# Fitting a nanobody to the active site of thioredoxin

Thioredoxin's active site poses a problem of fit: its tryptophan, prolines and methionine offer nonpolar surface, while nearby arginines and exposed backbone need water or polar partners. A binder has to cover the former without stranding the latter. Every structure and binding effect here is computed, and none has been tested by experiment.

Target sequence: MSVSQVTDASFKQEVINNNLPVLVDFWAPWCGPCRMVSPVVDEIAEEYESSIKVVKINTDDNPTIAAEYGIRSIPTLMIFKAGERVDTVIGAVPKSTLASTLNKYIS

Starting nanobody: EVQLVESGGGLVQPGGSLTLSCAASGFTFDDYSMAWYRQAPGKKRELVAGIFSDGDARYMDSVKGRFTISRDNAKNSVYLQMNSLRAEDTAVYYCARADELGGTQSALRHWGQGTLVTVSS

Structure prediction before any mutation:
């Protein structure tokens, strides 16, 4: 399905141990710009179904993963492939920017 | 240094209109999404509208259909056209880059002085 939530506890299984490239949306409920980007992420998840996995992680509730990957501002969108972070997009970005970034890792 | 200067606020009657402007400097304006926030007395600062670097816009439900955000990348400027104003729109309006510093709460962003909009009969 489209975008699922992950936690500090589930991140390894859902993101690191995933055979598909994974787009991770780091967000928090108080973050207005995160609400700007949420529809963009939803559209990407629908359009890239079966090519990538899209997840989100609430940094208020899940600080361990945010700290591990050095999240200093939100929204931050990270792309993981084969268990490794391969790209990072910081801030609210338009769909075209996110799509062009993702296309680098789908083959 | 990042600078954001808001202007265009004032006193207006319910149903009236105002255009707010924001002049930005100290960063590569074209690379950033921008937003308008507002803070009413006794309330937290809240997002009102945002505009992506490519010009695509987003609005909170409370202002959708009444407010229009726009940008002019050549002038490093962001605008908010406010129509059909209501008493509830009374607030200090701030423009900002559309990101939040920190992992738990919006804190260490540069804010300008804001521009006061008062909607009163």
């Amino acid at each position: 399905m489209s975008v699922s939530q992950v936690t500090d506890a589930s991140f390894k299984q859902e993101v690191i141990n995933n055979n598909l490239p994974v787009l991770v949306d780091f967000w928090a409920p108080w973050c207005g710009p995160c609400r700007m980007v949420s529809p963009v992420v939803d559209e990407i998840a629908e359009e890239y179904e079966s090519s990538i996995k899209v997840v989100k992680i609430n940094t208020d509730d899940n600080p361990t993963i945010a700290a591990e990957y050095g999240i200093r501002s939100i929204p931050t969108l990270m792309i993981f492939k084969a268990g490794e972070r391969v790209d990072t997009v910081i801030g609210a970005v338009p769909k075209s920017t996110l799509a062009s970034t993702l296309n680098k890792y789908i083959s | 240094e990042v600078q954001l200067v808001e202007s265009g606020g004032g006193l207006v009657q319910p149903g009236g209109s105002l255009t707010l402007s924001c002049a930005a400097s100290g960063f590569t304006f074209d690379d950033y999404s921008m937003a308008w926030y507002r803070q009413a007395p006794g309330k937290k600062r809240e997002l009102v509208a945002g505009i992506f670097s490519d010009g695509d816009a987003r609005y909170m439900d409370s202002v959708k259909g009444r407010f229009t955000i726009s940008r002019d990348n050549a002038k490093n400027s962001v605008y908010l056209q406010m129509n059909s104003l209501r008493a509830e729109d009374t607030a200090v309006y701030y423009c900002a880059r559309a990101d939040e510093l920190g992992g738990t709460q919006s804190a260490l962003r540069h804010w300008g002085q804001g521009t006061l909009v008062t909607v009163s009969s």

Numbering is sequential along each chain and follows no antibody scheme. At the start, binder S33 in CDR1 hydrogen-bonds to target A92, CDR2 lies against target M36 and P94, and CDR3 reaches from target W30 and P33 to the backbone of R72 and I74. Each variant adds a binder mutation to the incumbent, the best design so far, and is compared with it.

## S33Y

Would S33Y help or hurt the modelled interaction?

Prediction: Hurt, badly. Binder S33 touches target A92 and hydrogen-bonds to its backbone, whereas the tyrosine variant cannot be placed reliably. The ring probably carries its hydroxyl too far to keep that bond.

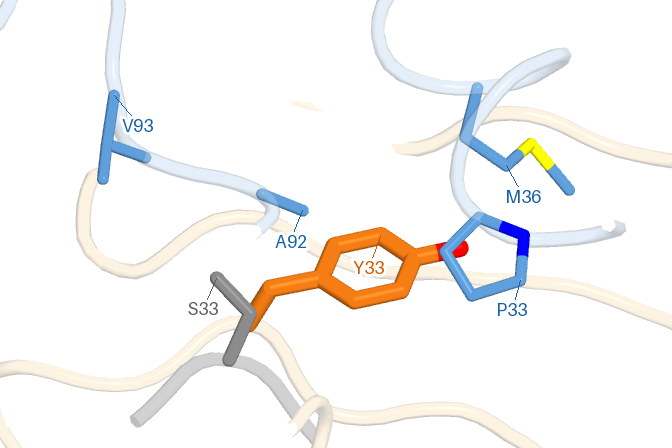
S33Y near target P33, M36, A92 and V93, with the old side chain gray, the new one orange and target residues blue. Here and below, any dashes link polar atoms that lie close in one sampled model; the text counts only contacts that most of the models share.

## E100I

True or false: E100I would boost the binder's predicted affinity.

Prediction: False; affinity stays about level. Like glutamate, isoleucine meets target W30, C31 and P33 and makes a backbone hydrogen bond with I74, suggesting that the charge matters little. Contacts of binder S33 with target A92 and binder R58 with target M36 lapse, although the serine's hydrogen bond remains. The incumbent keeps E100.

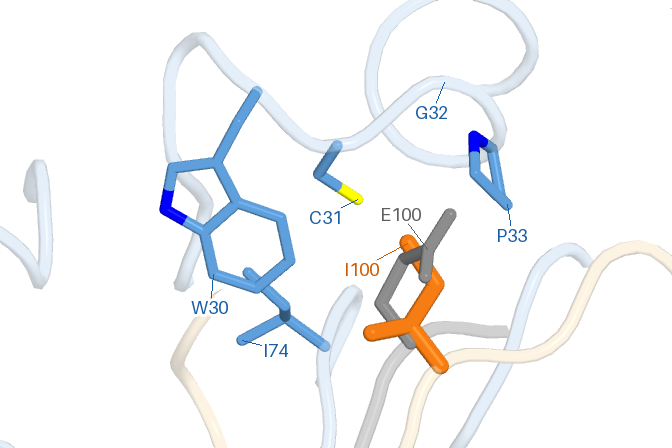
E100I beside target W30, C31, P33 and I74.

## R58F

What happens to computed binding if we go with R58F?

Prediction: It improves. In CDR2, arginine touches only target M36, while phenylalanine also reaches R35. The ring may add nonpolar contact while removing repulsion between the arginines. Binder E100 gains packing against target I74, and binder S33 loses its packing against target A92. R58F is carried forward.

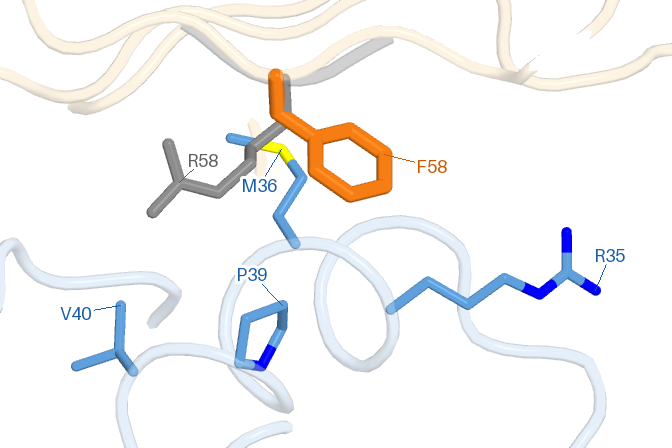
R58F with target R35, M36, P39 and V40.

## A98I

Say what A98I does to the modelled interaction.

Prediction: It loosens the interaction greatly. Binder A98 in CDR3 nestles against target P33 and M36, and isoleucine leaves no dependable binding arrangement. A space that suits a methyl group likely cannot hold a branched chain.

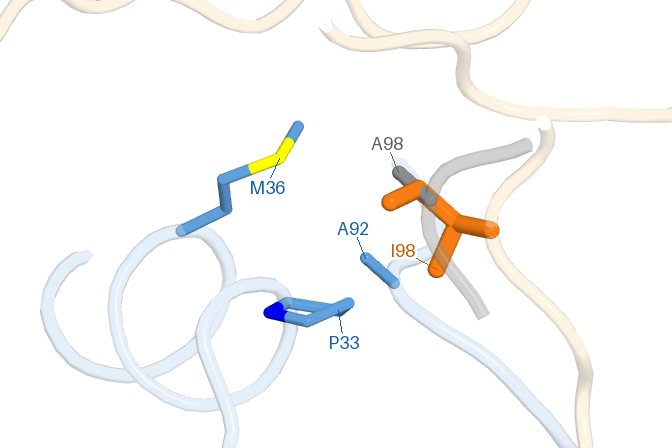
A98I laid onto the earlier pose, near target P33, M36 and A92.

## D54K

Would D54K help or hurt predicted binding?

Prediction: Hurt, by a wide margin. Binder D54 in CDR2 rests on target P94; with lysine, the nanobody's placement is uncertain. That contact alone does not explain the loss, though aspartate may support the loop's turn.

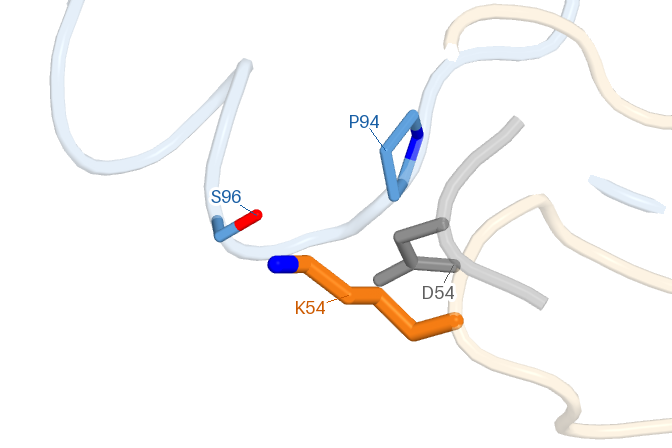
D54K beside target P94 and S96.

## F52Y

True or false: F52Y would raise the computed affinity.

Prediction: False; affinity drops sharply. Binder F52 in CDR2 sits among target M36, V40, A92, V93 and P94, and tyrosine yields no trustworthy complex. Its hydroxyl probably lacks room or a polar partner in this hydrophobic patch.

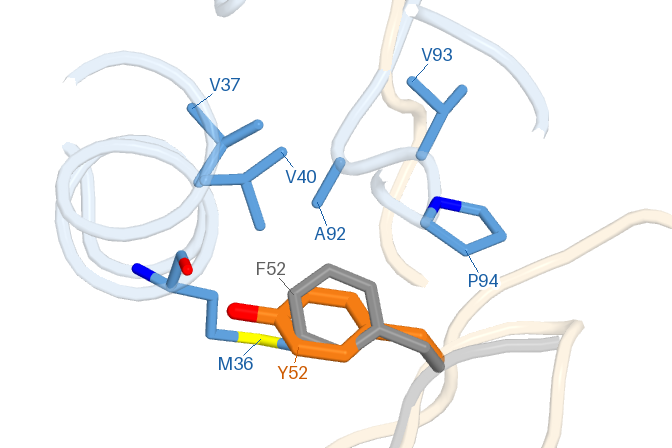
F52Y laid onto the earlier pose, among target M36, V40, A92, V93 and P94.

## S33R

What happens to modelled binding with S33R?

Prediction: It gets much weaker. Serine hydrogen-bonds to the backbone of target A92, but the arginine variant finds no convincing fit. Tyrosine fares similarly despite different chemistry, which points to a size limit.

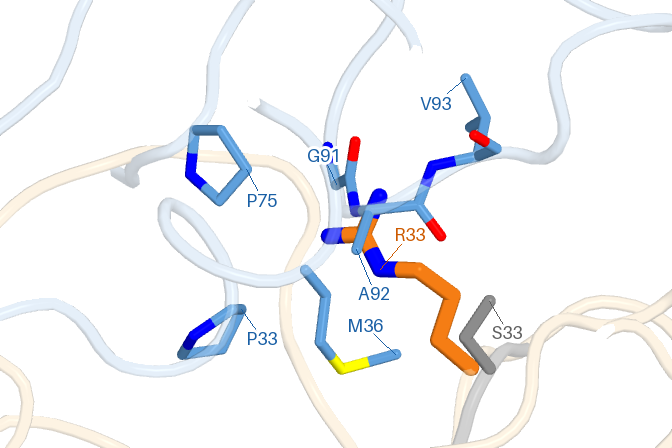
S33R laid onto the earlier pose, near target M36, P75, G91 and A92.

## G103M

Say what G103M does to the predicted interaction.

Prediction: It tightens the interaction. Binder G103 in CDR3 only grazes target W30, whereas methionine lies against target T59, I71, R72, S73 and I74. Its flexible, nonpolar chain plausibly fills space that glycine leaves empty.

Neighboring contacts change too. Binder E100 trades target W30 and its backbone bond to I74 for contacts with S73 and I90. Binder L101 picks up target W30, and binder A98 leaves target P33. G103M joins R58F in the incumbent.

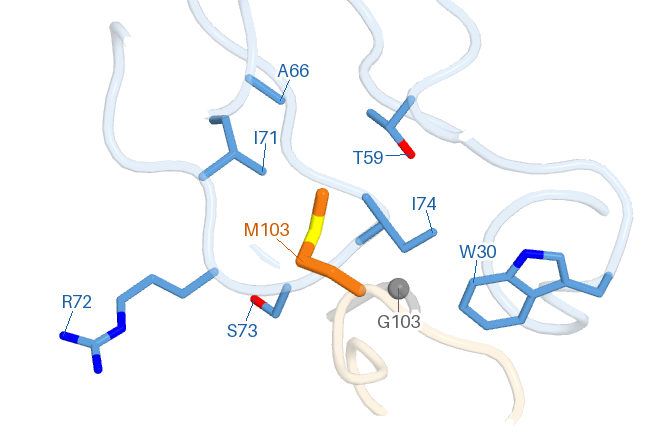
G103M with target W30, T59 and I71 through I74.

## F58E

Would F58E help or hurt the computed interaction?

Prediction: Hurt, severely. Binder F58 now touches target R35, M36 and P39. Glutamate keeps the methionine and proline but loses the arginine despite their opposite charges, so a broad ring seems more useful here than a negative charge.

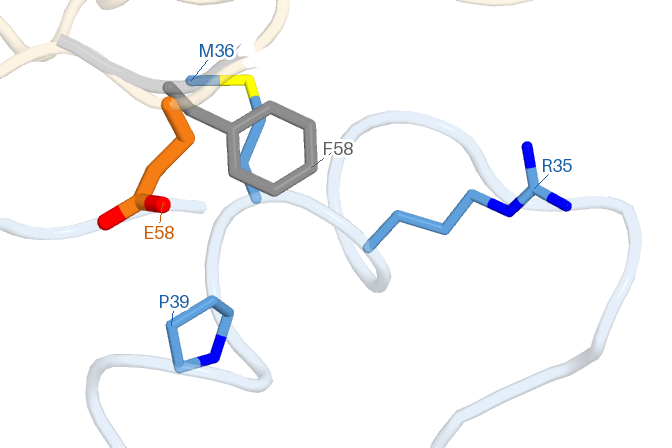
F58E beside target R35, M36 and P39.

## F58L

True or false: F58L would boost predicted affinity.

Prediction: False; affinity falls steeply. Leucine retains target M36 but misses R35 and P39. In the binder's framework, L47 loses target G32 and M60 loses target R35. Hydrophobicity without the ring's reach appears insufficient.

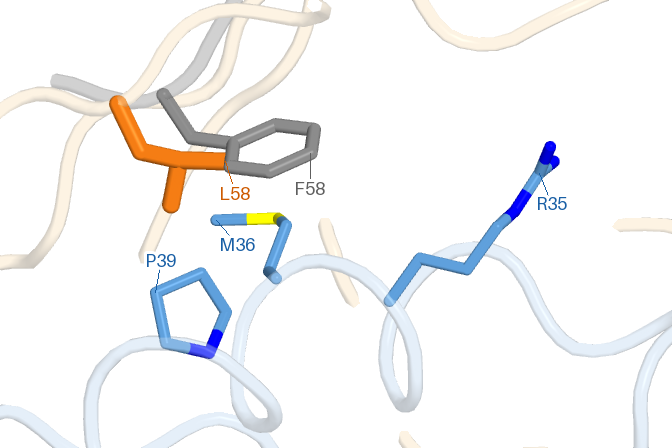
F58L beside target R35, M36 and P39.

## M103W

What happens to computed binding if we choose M103W?

Prediction: Binding gets weaker. Tryptophan keeps target I71 and R72, adds A66 and hydrogen-bonds to the I71 backbone, but gives up T59, S73 and I74. Binder Q105 also loses target W30. The rigid ring may follow this surface less well than methionine, even with a new hydrogen bond.

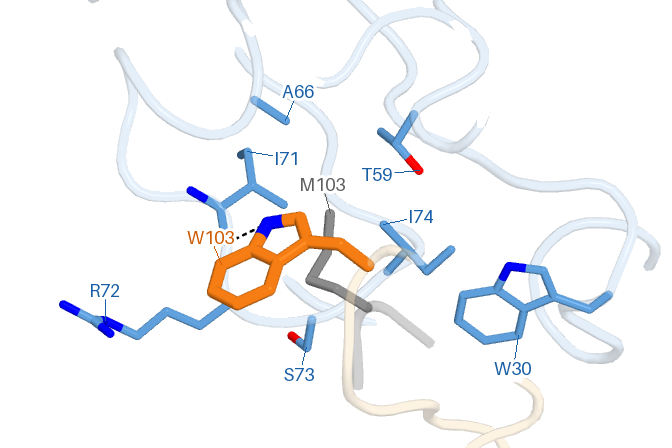
M103W with target T59, A66 and I71 through I74.

## D54F

Say what D54F does to the modelled interaction.

Prediction: It loosens the interaction drastically. Aspartate's contact with target P94 gives way to an uncertain complex. Aromatic rings often pair well with proline, but both phenylalanine and lysine fare poorly here, so aspartate's size, charge or effect on loop shape may matter.

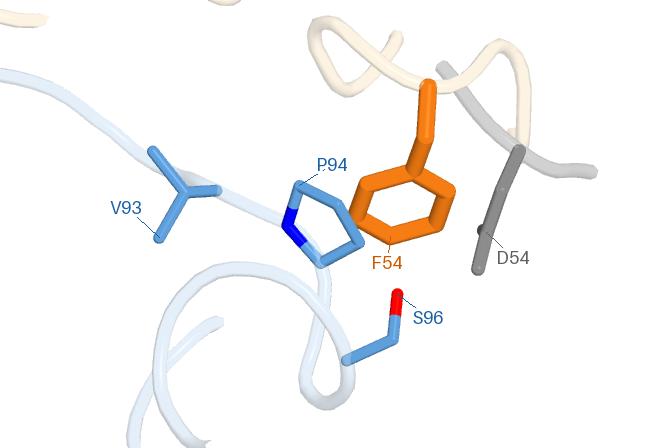
D54F near target V93, P94 and S96.

## F52E

Would F52E help or hurt predicted binding?

Prediction: Hurt, heavily. Phenylalanine covers target M36, V40 and A92 through P94, while glutamate gives no reliable placement. Burying a carboxylate among these nonpolar residues is probably too costly.

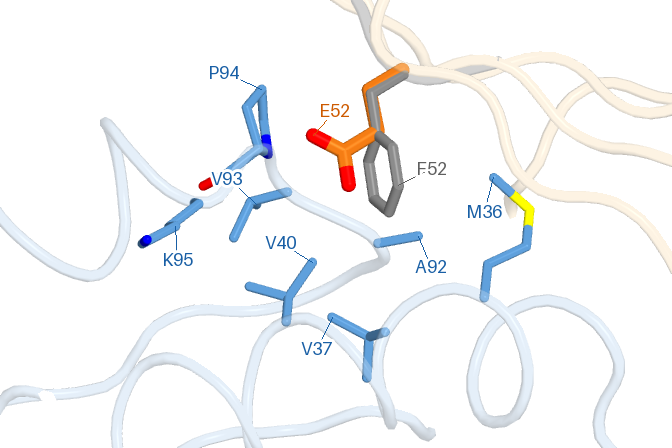
F52E laid onto the earlier pose, among target M36, V40, A92, V93 and P94.

## Q105G

True or false: Q105G would raise modelled affinity.

Prediction: True, affinity goes up. Binder Q105 in CDR3 leans on target W30, which glycine merely brushes. Binder F52 gains target V37, while binder M103 loses target I74. The contacts do not clearly explain the gain; glycine may let the loop settle more comfortably. Q105G is carried forward.

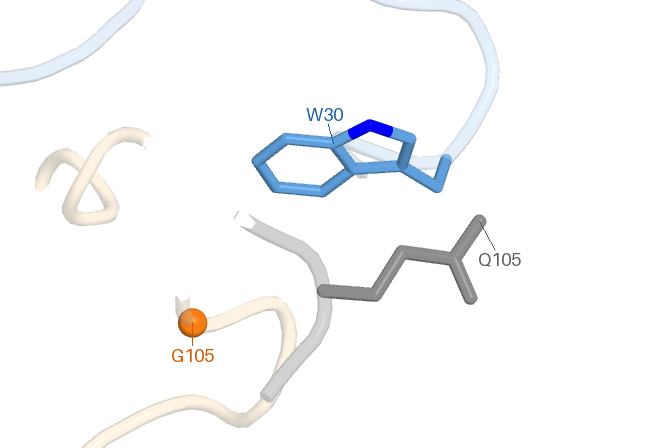
Q105G beside target W30.

## A57T

What happens to predicted binding with A57T?

Prediction: Nothing really; it is roughly unchanged. Neither alanine nor threonine at this CDR2 position touches the target consistently, which may explain the tolerance. The incumbent keeps A57.

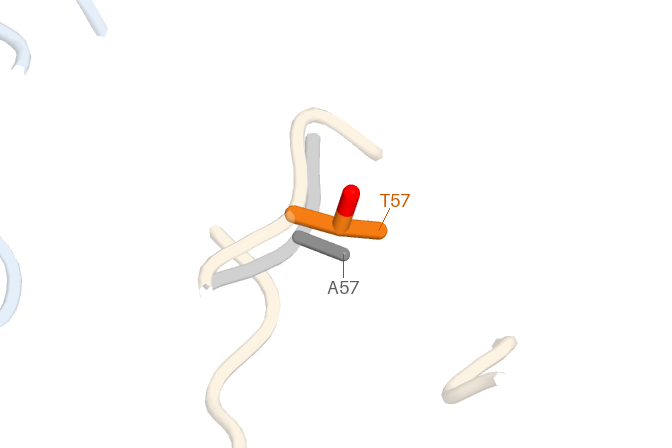
A57T, with no target residue close enough to draw.

## S106V

Say what S106V does to the computed interaction.

Prediction: It loosens the interaction. Neither residue makes lasting contact with the target, yet binder F52 loses target V37. The effect is presumably indirect, perhaps through branched valine altering the shape of CDR3.

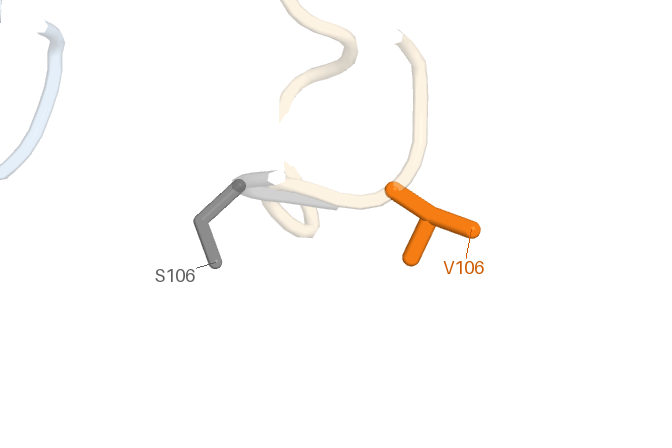
S106V with the old binder laid onto the new pose and no target residue near enough to draw.

## G102I

Would G102I help or hurt the modelled interaction?

Prediction: Hurt, greatly. Binder G102 only skims target W30, R72 and S73. Isoleucine presses against target T59, I71, R72 and I74 and forms a backbone hydrogen bond with R72, but the nanobody shifts.

Binder A98 gains target P33 and a backbone bond to A92, and binder E100 swaps target S73 for W30. Meanwhile, binder F52 loses target V37 and binder F58 loses target P39. The new contacts seem to come at the expense of the overall fit.

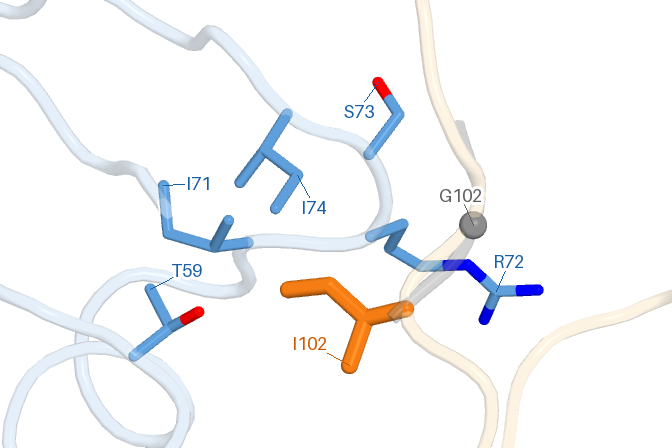
G102I with target T59 and I71 through I74.

## What this target wants from a binder

The best design is R58F+G103M+Q105G, predicted to bind far better than the start, with a confidently modelled interface.

Final sequence: EVQLVESGGGLVQPGGSLTLSCAASGFTFDDYSMAWYRQAPGKKRELVAGIFSDGDAFYMDSVKGRFTISRDNAKNSVYLQMNSLRAEDTAVYYCARADELGMTGSALRHWGQGTLVTVSS

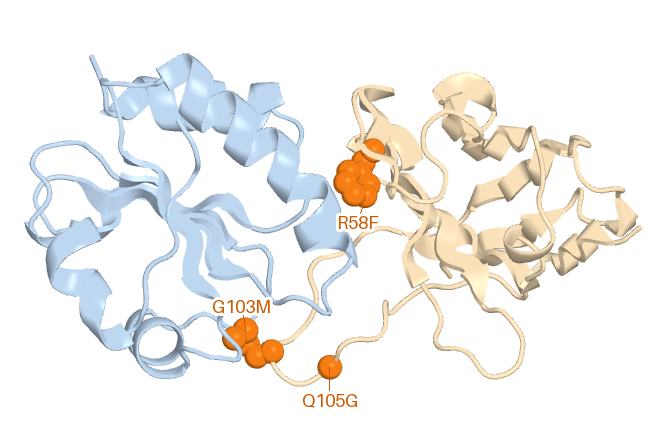
The final complex, with the target pale blue, the binder pale orange and the side chains that differ from the start as orange spheres.

The predictions favor nonpolar side chains of particular shapes. Binder F52 covers the hydrophobic patch around target M36 and V93, binder F58 spans target R35, M36 and P39, and the binder's flexible M103 follows target T59 and I71 through S73. Binder L101 covers target W30, C31 and P33, though no variant tests it.

Hydrogen bonds to the target's backbone complete the fit, from binder S33 to target A92 and from the backbone of binder L101 to target I74. Within the binder, the predictions favor small residues at 33 and 98, aspartate at 54, glycine at 102 and 105, and serine at 106.

They disfavor bulk at binder positions 33, 54, 98 and 102, a hydroxyl or negative charge at 52, loss of the ring at 58, tryptophan at 103 and valine at 106. Added contacts appear to pay only when the rest of the nanobody stays well seated.